# Fitting a nanobody to a mixed surface on yippee-like 1

The site considered here, on protein yippee-like 1 isoform X1 from Erythranthe guttata, mixes hydrocarbon side chains with hydroxyls and carboxylates. A binder must cover the oily surface while compensating the polar groups for any water it displaces. All structures and binding effects described below come from computation, and none is a laboratory result.

Target sequence: MEGPSLVCYEQNKDTRFFVCRHCKTHLSLYSEMLYRYPTSHVAIFGSMVNVDLLSDKHPIEPGETSAAAFCINCESQVGYKFIALRLETYALKTGRFMVDTSELLFWNGNHMVYADSGVPVQNA

Starting nanobody: QVQLQESGGGLVQPGGSLRLSCAASGSTAWILDFGWYRQPPGKQREWVATISIFGKIDYADSVKGRFAISRDNAKNTVYLQMNDLKPEDTAVYYCNAERFEDESWGQGTQVTVSS

This is the structural model for those sequences.
Amino acid sequence: MEGPSLVCYEQNKDTRFFVCRHCKTHLSLYSEMLYRYPTSHVAIFGSMVNVDLLSDKHPIEPGETSAAAFCINCESQVGYKFIALRLETYALKTGRFMVDTSELLFWNGNHMVYADSGVPVQNA
Amino acid sequence: QVQLQESGGGLVQPGGSLRLSCAASGSTAWILDFGWYRQPPGKQREWVATISIFGKIDYADSVKGRFAISRDNAKNTVYLQMNDLKPEDTAVYYCNAERFEDESWGQGTQVTVSS
């Protein structure tokens, strides 16, 4: 038996999803992106696929519990999952992912693009 | 709310340097980015540089190679090292902090580049 089975989304004109910038492993649907903070290169996702979680030895925020999220295929870190929060807000909720969008490519229904800039990958 | 206090502005000759500081206090958890913006006399506020919670740094083209943004996490302070200053860099410089639910601005610090 192989390692974990990878989730793969169908790639066509009607689908929108994010993949790892480094290995193109599928990571989440566009519909799972709840909030975007473009200048910060941050997005909040409700769920992700094909990620491993590692307890954060050095919490990004003192008194909060999060887990670093890594692409299961290439082990690049893509963000954090919120595990236990002192105070939840509209965007900051347990179980959600804070994702570094500079680590993502986006399938927009026509091209694979860099998630931050929208520039097509290999366009030339 | 995050309170932001800029310092380090002043009068400098062309080619000179200044280091701006912005200290954050109050509710400083989950600051997604710190940014520097500037408003030149009679012009709209414009973006200068950003440093994200992941350490990602971006600069406006007009300042690349001359300005350097950095962050001291222990002090909740962001810096803008400005080198090779030009008269067109004259502006009020504002610090900005973005969080998930809100955004905060400092009151600004004047930088004047003149002979």

Numbering runs sequentially along each chain, without an antibody scheme. All three nanobody loops, CDR1 to CDR3, meet the target. Each step mutates the baseline, meaning the best design so far.

## Step 1: W30Y

In CDR1, Trp30 lies against target Ile60, Glu61, Glu64, Phe82, Leu92 and Met98, and its backbone hydrogen-bonds to Glu61. W30Y ranks higher and becomes the baseline.

Tyr30 gives up Glu61 and Met98 but adds a hydrogen bond to Glu64, while binder Phe100 gains a backbone hydrogen bond to target Tyr90. A hydroxyl-bearing ring plausibly suits a hydrophobic patch with an acidic edge.

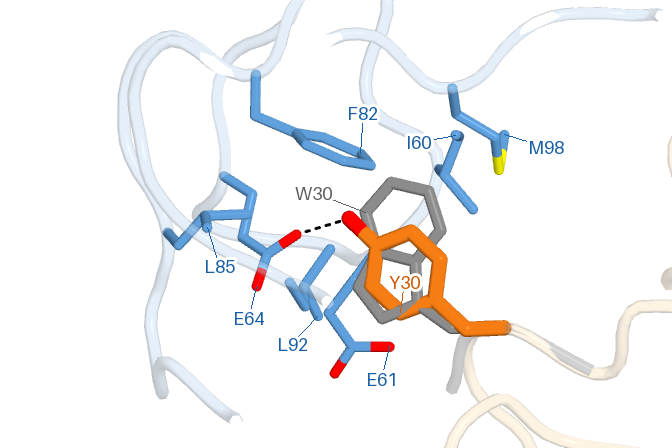
W30Y near target Ile60, Glu64, Phe82 and Leu92, with the old side chain gray, the new one orange and target residues blue. In every panel, a dashed line is a polar contact in that particular model; the description keeps to bonds found in a majority of the models.

## Step 2: Y30M

Y30M replaces the ring that contacts target Ile60, Glu64, Phe82 and Leu92. The mutation is predicted to diminish binding, so Tyr30 stays.

Methionine retains only Ile60 and Phe82, and both hydrogen bonds gained in step 1 disappear. A flexible chain probably covers this patch less well than a ring.

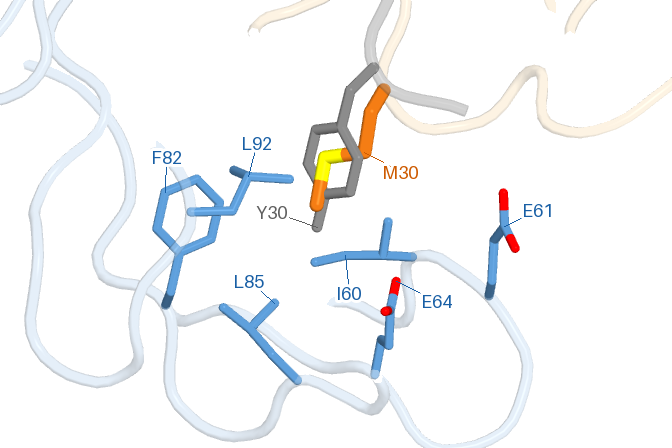
Y30M beside target Ile60, Glu64, Phe82 and Leu92.

## Step 3: D33V

Asp33 of CDR1 hydrogen-bonds to target Thr39 and to both the side chain and backbone of Ser40. With D33V, the design ranks far lower.

Valine touches Ser40 without bonding, and binder Glu98 loses its hydrogen bond to Thr39. A branched hydrocarbon seems poorly matched to these hydroxyls.

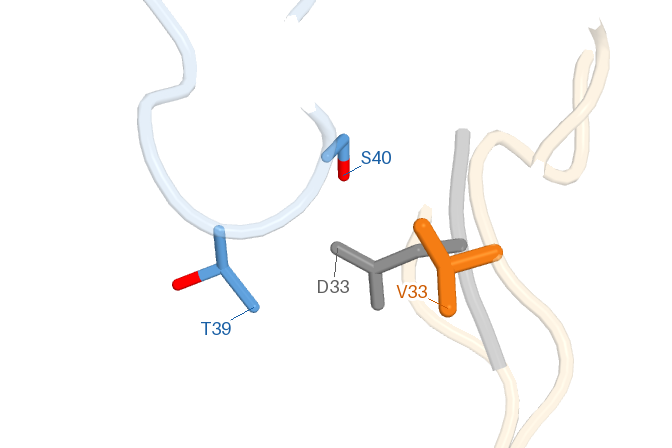
D33V with target Thr39 and Ser40.

## Step 4: D33Y

D33Y exchanges the same partner of target Thr39 and Ser40 for an aromatic residue. Predicted binding is greatly diminished.

Tyr33 contacts both but hydrogen-bonds to neither, and binder Asp58 and Glu98 lose their bonds to target His41 and Thr39, respectively. The ring may be too bulky to place its hydroxyl usefully.

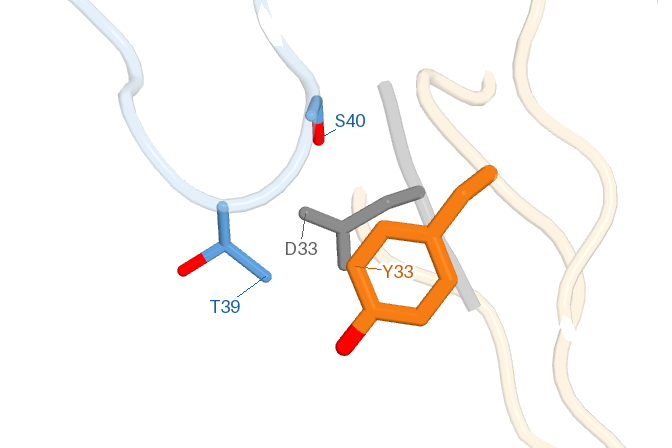
D33Y next to target Thr39 and Ser40.

## Step 5: Y30V

Y30V shortens the binder side chain that spans target Ile60, Phe82 and Leu92 and bonds to Glu64. It ranks far below the baseline.

The nanobody cannot be placed reliably, so its new contacts are unknown. Valine may lack the reach to cover the patch.

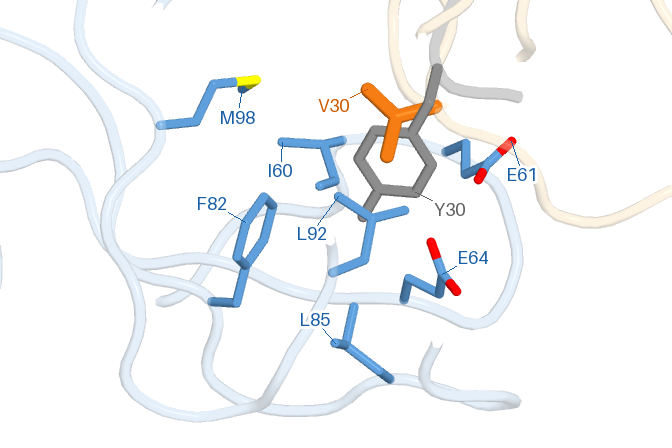
Y30V among target Ile60, Glu64, Phe82 and Leu92.

## Step 6: D33H, I53R, R99T, E101D

Binder Asp33 bonds to target Thr39 and Ser40, and Ile53 of CDR2 rests on target Met98. In CDR3, Arg99 grazes target Tyr37, while Glu101 bonds to target Thr89 and contacts Tyr90. Together, the four mutations rank lower.

His33 keeps a hydrogen bond to Ser40, Arg53 adds target Val42, and Thr99 remains peripheral. The shorter Asp101 loses the Thr89 bond, and binder Tyr30 leaves target Phe82. These losses may contribute, but no single cause is isolated.

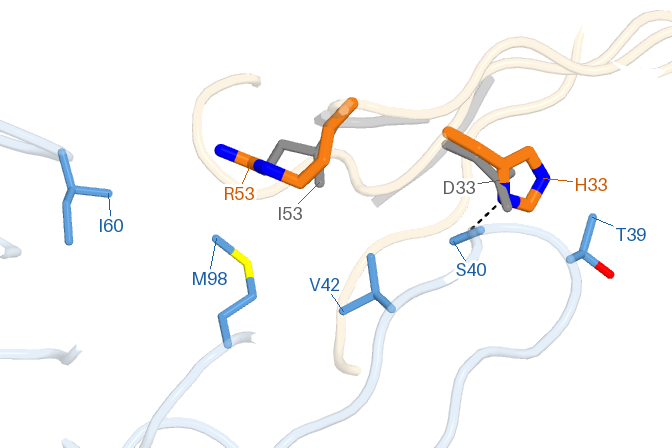
D33H and I53R with target Thr39, Ser40, Val42 and Met98.

## Step 7: L32Y

Leu32 of CDR1 leans on target Tyr37. L32Y is predicted to diminish binding sharply.

No dependable bound structure emerges. One possibility is that the larger, more polar ring cannot fit where leucine does.

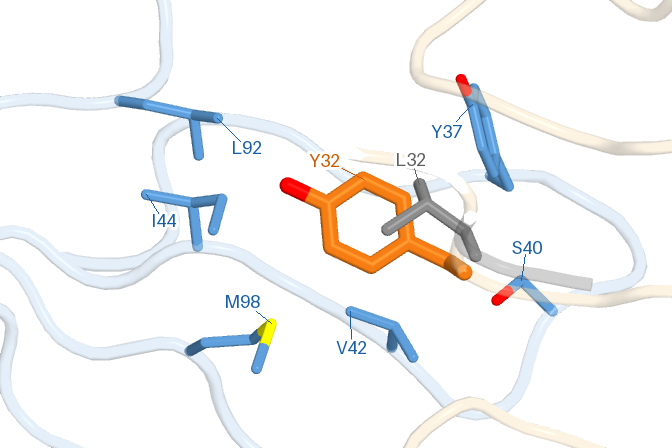
L32Y near target Tyr37, Val42 and Ile44.

## Step 8: Y30V, L32F, S52P, K56Y

Binder Tyr30 covers the patch around target Phe82, and Leu32 meets target Tyr37. In CDR2, Ser52 touches target Ser40, and Lys56 touches target His41 and Ser102. The combination ranks far lower.

Its placement is too uncertain to interpret. Y30V fares similarly alone and could suffice to explain the result, leaving the other mutations unjudged.

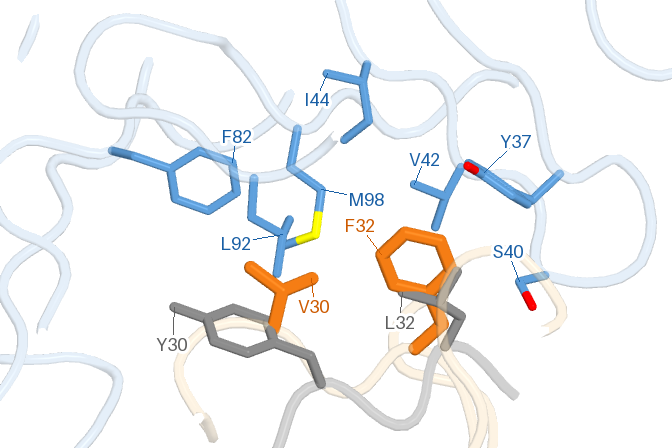
Y30V and L32F with target Tyr37, Phe82, Leu92 and Met98.

## Step 9: A29R, Y30W, D33A, S52T

Ala29 of CDR1 touches target Glu61, while Tyr30 bonds to target Glu64. Binder Asp33 and Ser52 both meet target Ser40. This variant ranks about level with the baseline, which is retained.

Arg29 forms a salt bridge with Glu64 and a hydrogen bond to the backbone of target Leu87. Trp30 adds target Met98 but loses Glu64, and Ala33 and Thr52 touch Ser40 without bonding. New polar contacts may offset those surrendered.

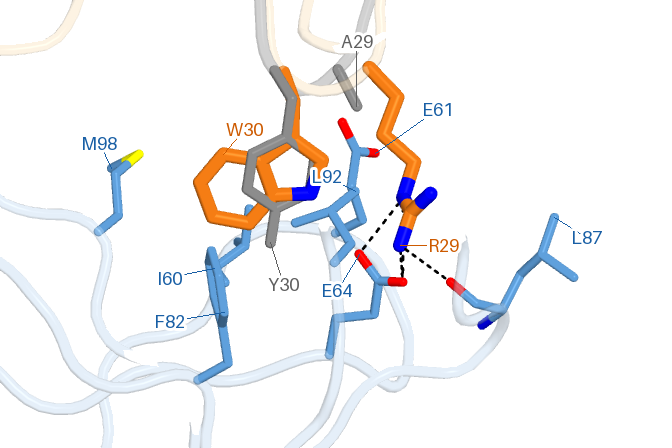
Y30W and A29R beside target Glu61, Glu64, Phe82 and Leu87.

## Step 10: Y30W, L32Q, F54Y, E98Q

Phe54 of CDR2 sits among target Val42, Gly79, Tyr80, Met98, Val99 and Asp100. Binder Tyr30, Leu32 and Glu98 engage target Glu64, Tyr37 and Thr39, respectively. Mutating all four is predicted to diminish binding greatly.

There is no trustworthy complex to inspect. Added polarity at hydrophobic positions 32 and 54 could be costly, though the effects cannot be separated.

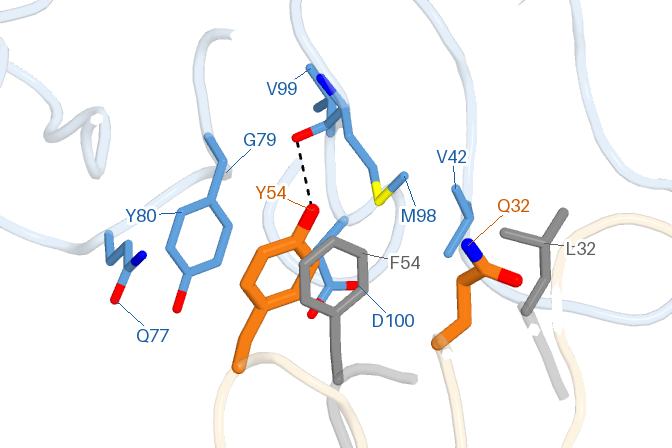
F54Y and L32Q with target Val42, Tyr80, Met98 and Asp100.

## Step 11: A29R, Y30W, F100P, D102G

Phe100 of CDR3 contacts target Tyr37, Ile44, Ala91, Leu92 and Met98, whereas binder Asp102 has no lasting partner. Binder Ala29 and Tyr30 meet the target loop bearing Glu61 and Glu64. The ranking is essentially unchanged, and the baseline stands.

Pro100 preserves the backbone hydrogen bonds to target Tyr37 and Tyr90 but covers fewer residues. Trp30 makes broad contacts, including a bond to Glu64, and Arg29 approaches both Glu64 and the like-charged target Arg86. Gains in CDR1 may balance losses in CDR3.

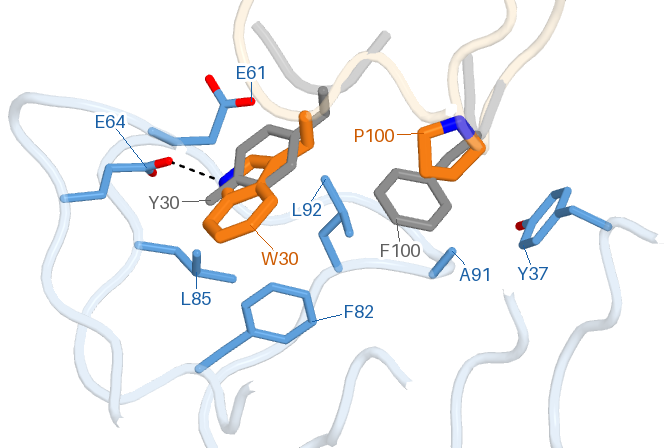
Y30W and F100P near target Tyr37, Glu64, Phe82 and Leu92.

## Step 12: S52G

S52G removes the small CDR2 side chain that rests against target Ser40. The design ranks lower.

Glycine scarcely reaches Ser40. The lost contact, or a looser loop, may be responsible.

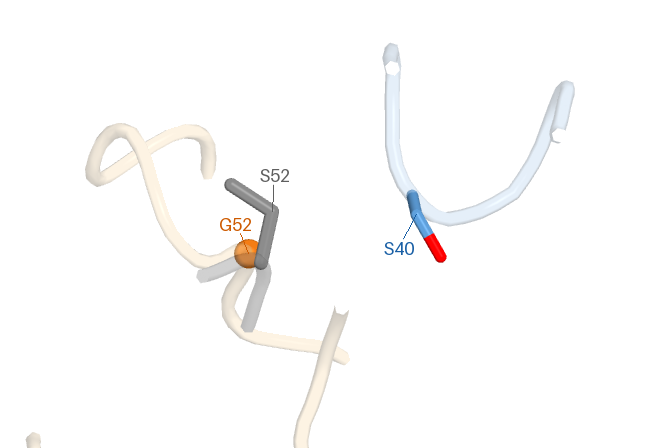
S52G beside target Ser40.

## Step 13: I53L

I53L moves a branch in the binder side chain touching target Met98. The result ranks far lower.

Leu53 still meets Met98, but binder Phe54 loses that contact, and Tyr30 gains it while losing its bond to target Glu64. The altered shape may displace its neighbors, although this only partly explains so large an effect.

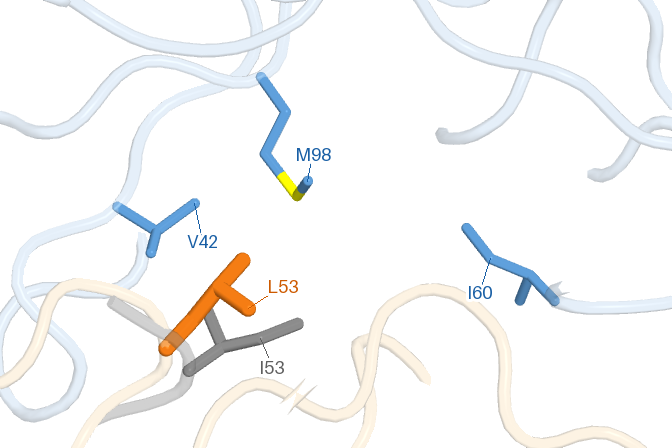
I53L with target Val42, Ile60 and Met98.

## Step 14: Y30D

Y30D substitutes a carboxylate for the binder ring lying against target Ile60, Glu64, Phe82 and Leu92. Binding is predicted to diminish steeply.

The bound arrangement is unresolved. Aspartate probably sacrifices hydrophobic coverage while bringing negative charge near the target's glutamates.

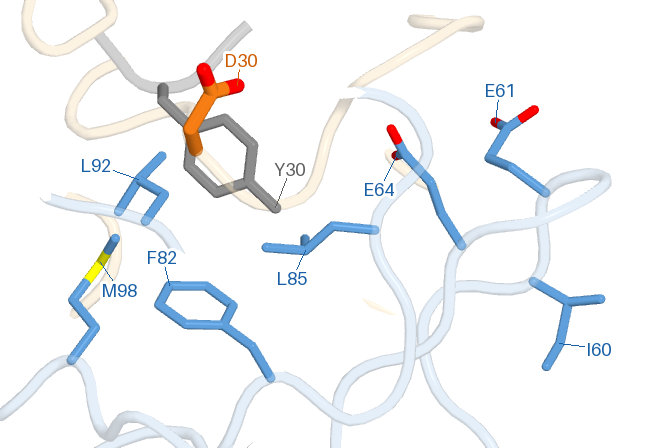
Y30D near target Ile60, Glu61, Glu64 and Phe82.

## Step 15: D33S

D33S puts a hydroxyl in place of the binder carboxylate bonded to target Thr39 and Ser40. It is predicted to boost binding and joins Y30W's reverse, W30Y, in the baseline.

Ser33 keeps a hydrogen bond to Ser40, while binder Glu98 trades its Thr39 bond for contact with target Tyr37. Hydrogen bonds are lost, so the contacts alone do not explain the gain. A small, neutral polar group may cost less to bury than a charge.

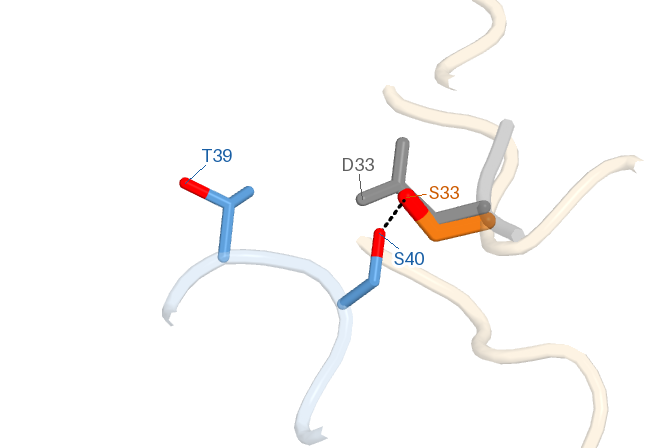
D33S alongside target Thr39 and Ser40.

## Step 16: E98Y

Glu98 of CDR3 now touches target Tyr37 and hydrogen-bonds to Ser40. E98Y ranks far below the new baseline.

Tyr98 contacts only target Thr39, and binder Lys56 loses target His41 and Ser102. The bulky ring probably disturbs the surrounding fit as well as removing a polar bond.

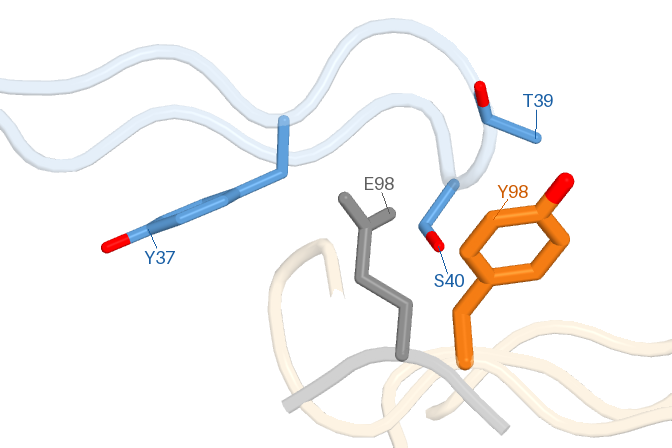
E98Y with target Tyr37, Thr39 and Ser40.

## Step 17: A29R, D58R, D102G, E103M

Binder Ala29 touches target Glu61, and Asp58 of CDR2 bonds to target His41. Binder Asp102 and Glu103 make no persistent contact. The set ranks higher and is carried forward.

Arg29 forms a salt bridge with target Glu64 and bonds to the Leu87 backbone, despite nearby target Arg86. Arg58 lies against His41 and bonds to the backbone of target Thr39. Gly102 stays clear, Met103 merely brushes Thr39, and binder Lys56 gains a salt bridge with target Asp100. A more positive binder plausibly complements the site's acidic groups, but the credit belongs to the whole set.

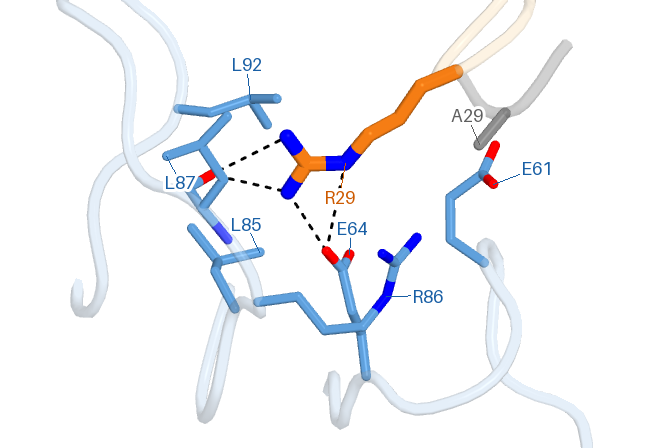
A29R among target Glu61, Glu64, Arg86 and Leu87.

## The resulting design

The best design comes from step 17 and ranks far higher than the start, with a confidently predicted interface. It carries A29R, W30Y, D33S, D58R, D102G and E103M.

Final sequence: QVQLQESGGGLVQPGGSLRLSCAASGSTRYILSFGWYRQPPGKQREWVATISIFGKIRYADSVKGRFAISRDNAKNTVYLQMNDLKPEDTAVYYCNAERFEGMSWGQGTQVTVSS

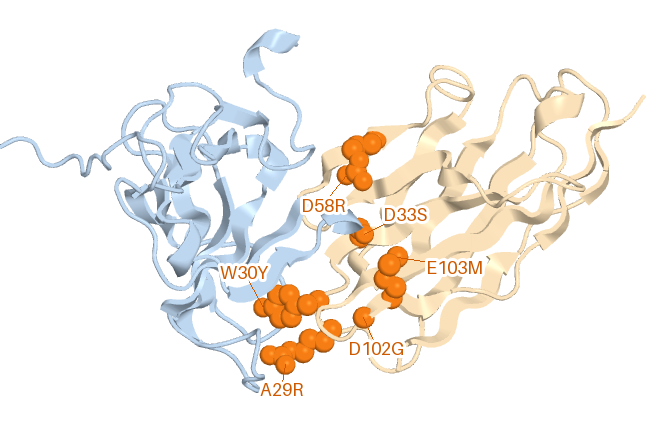
The whole final complex, with the target pale blue, the binder pale orange and side chains that differ from the start as orange spheres.

## What this target wants

The predictions favor an aromatic residue at binder position 30, especially tyrosine, which covers target Ile60, Phe82 and Leu92 while bonding to Glu64. Binder Leu32, Ile53, Phe54 and Phe100 supply the other main hydrophobic contacts, although proline at 100 is tolerated in one combination.

Around target Ser40, the models prefer small polar serines at binder positions 33 and 52, together with Glu98. Positive side chains at 29, 56 and 58 add salt bridges or hydrogen bonds, though support for them comes only from combined mutations.

The predictions argue against short or flexible residues at binder position 30, valine at 33, and tyrosine at 32, 33 or 98. They also disfavor glycine at 52 and leucine at 53, where side-chain shape appears to matter even when chemistry is preserved.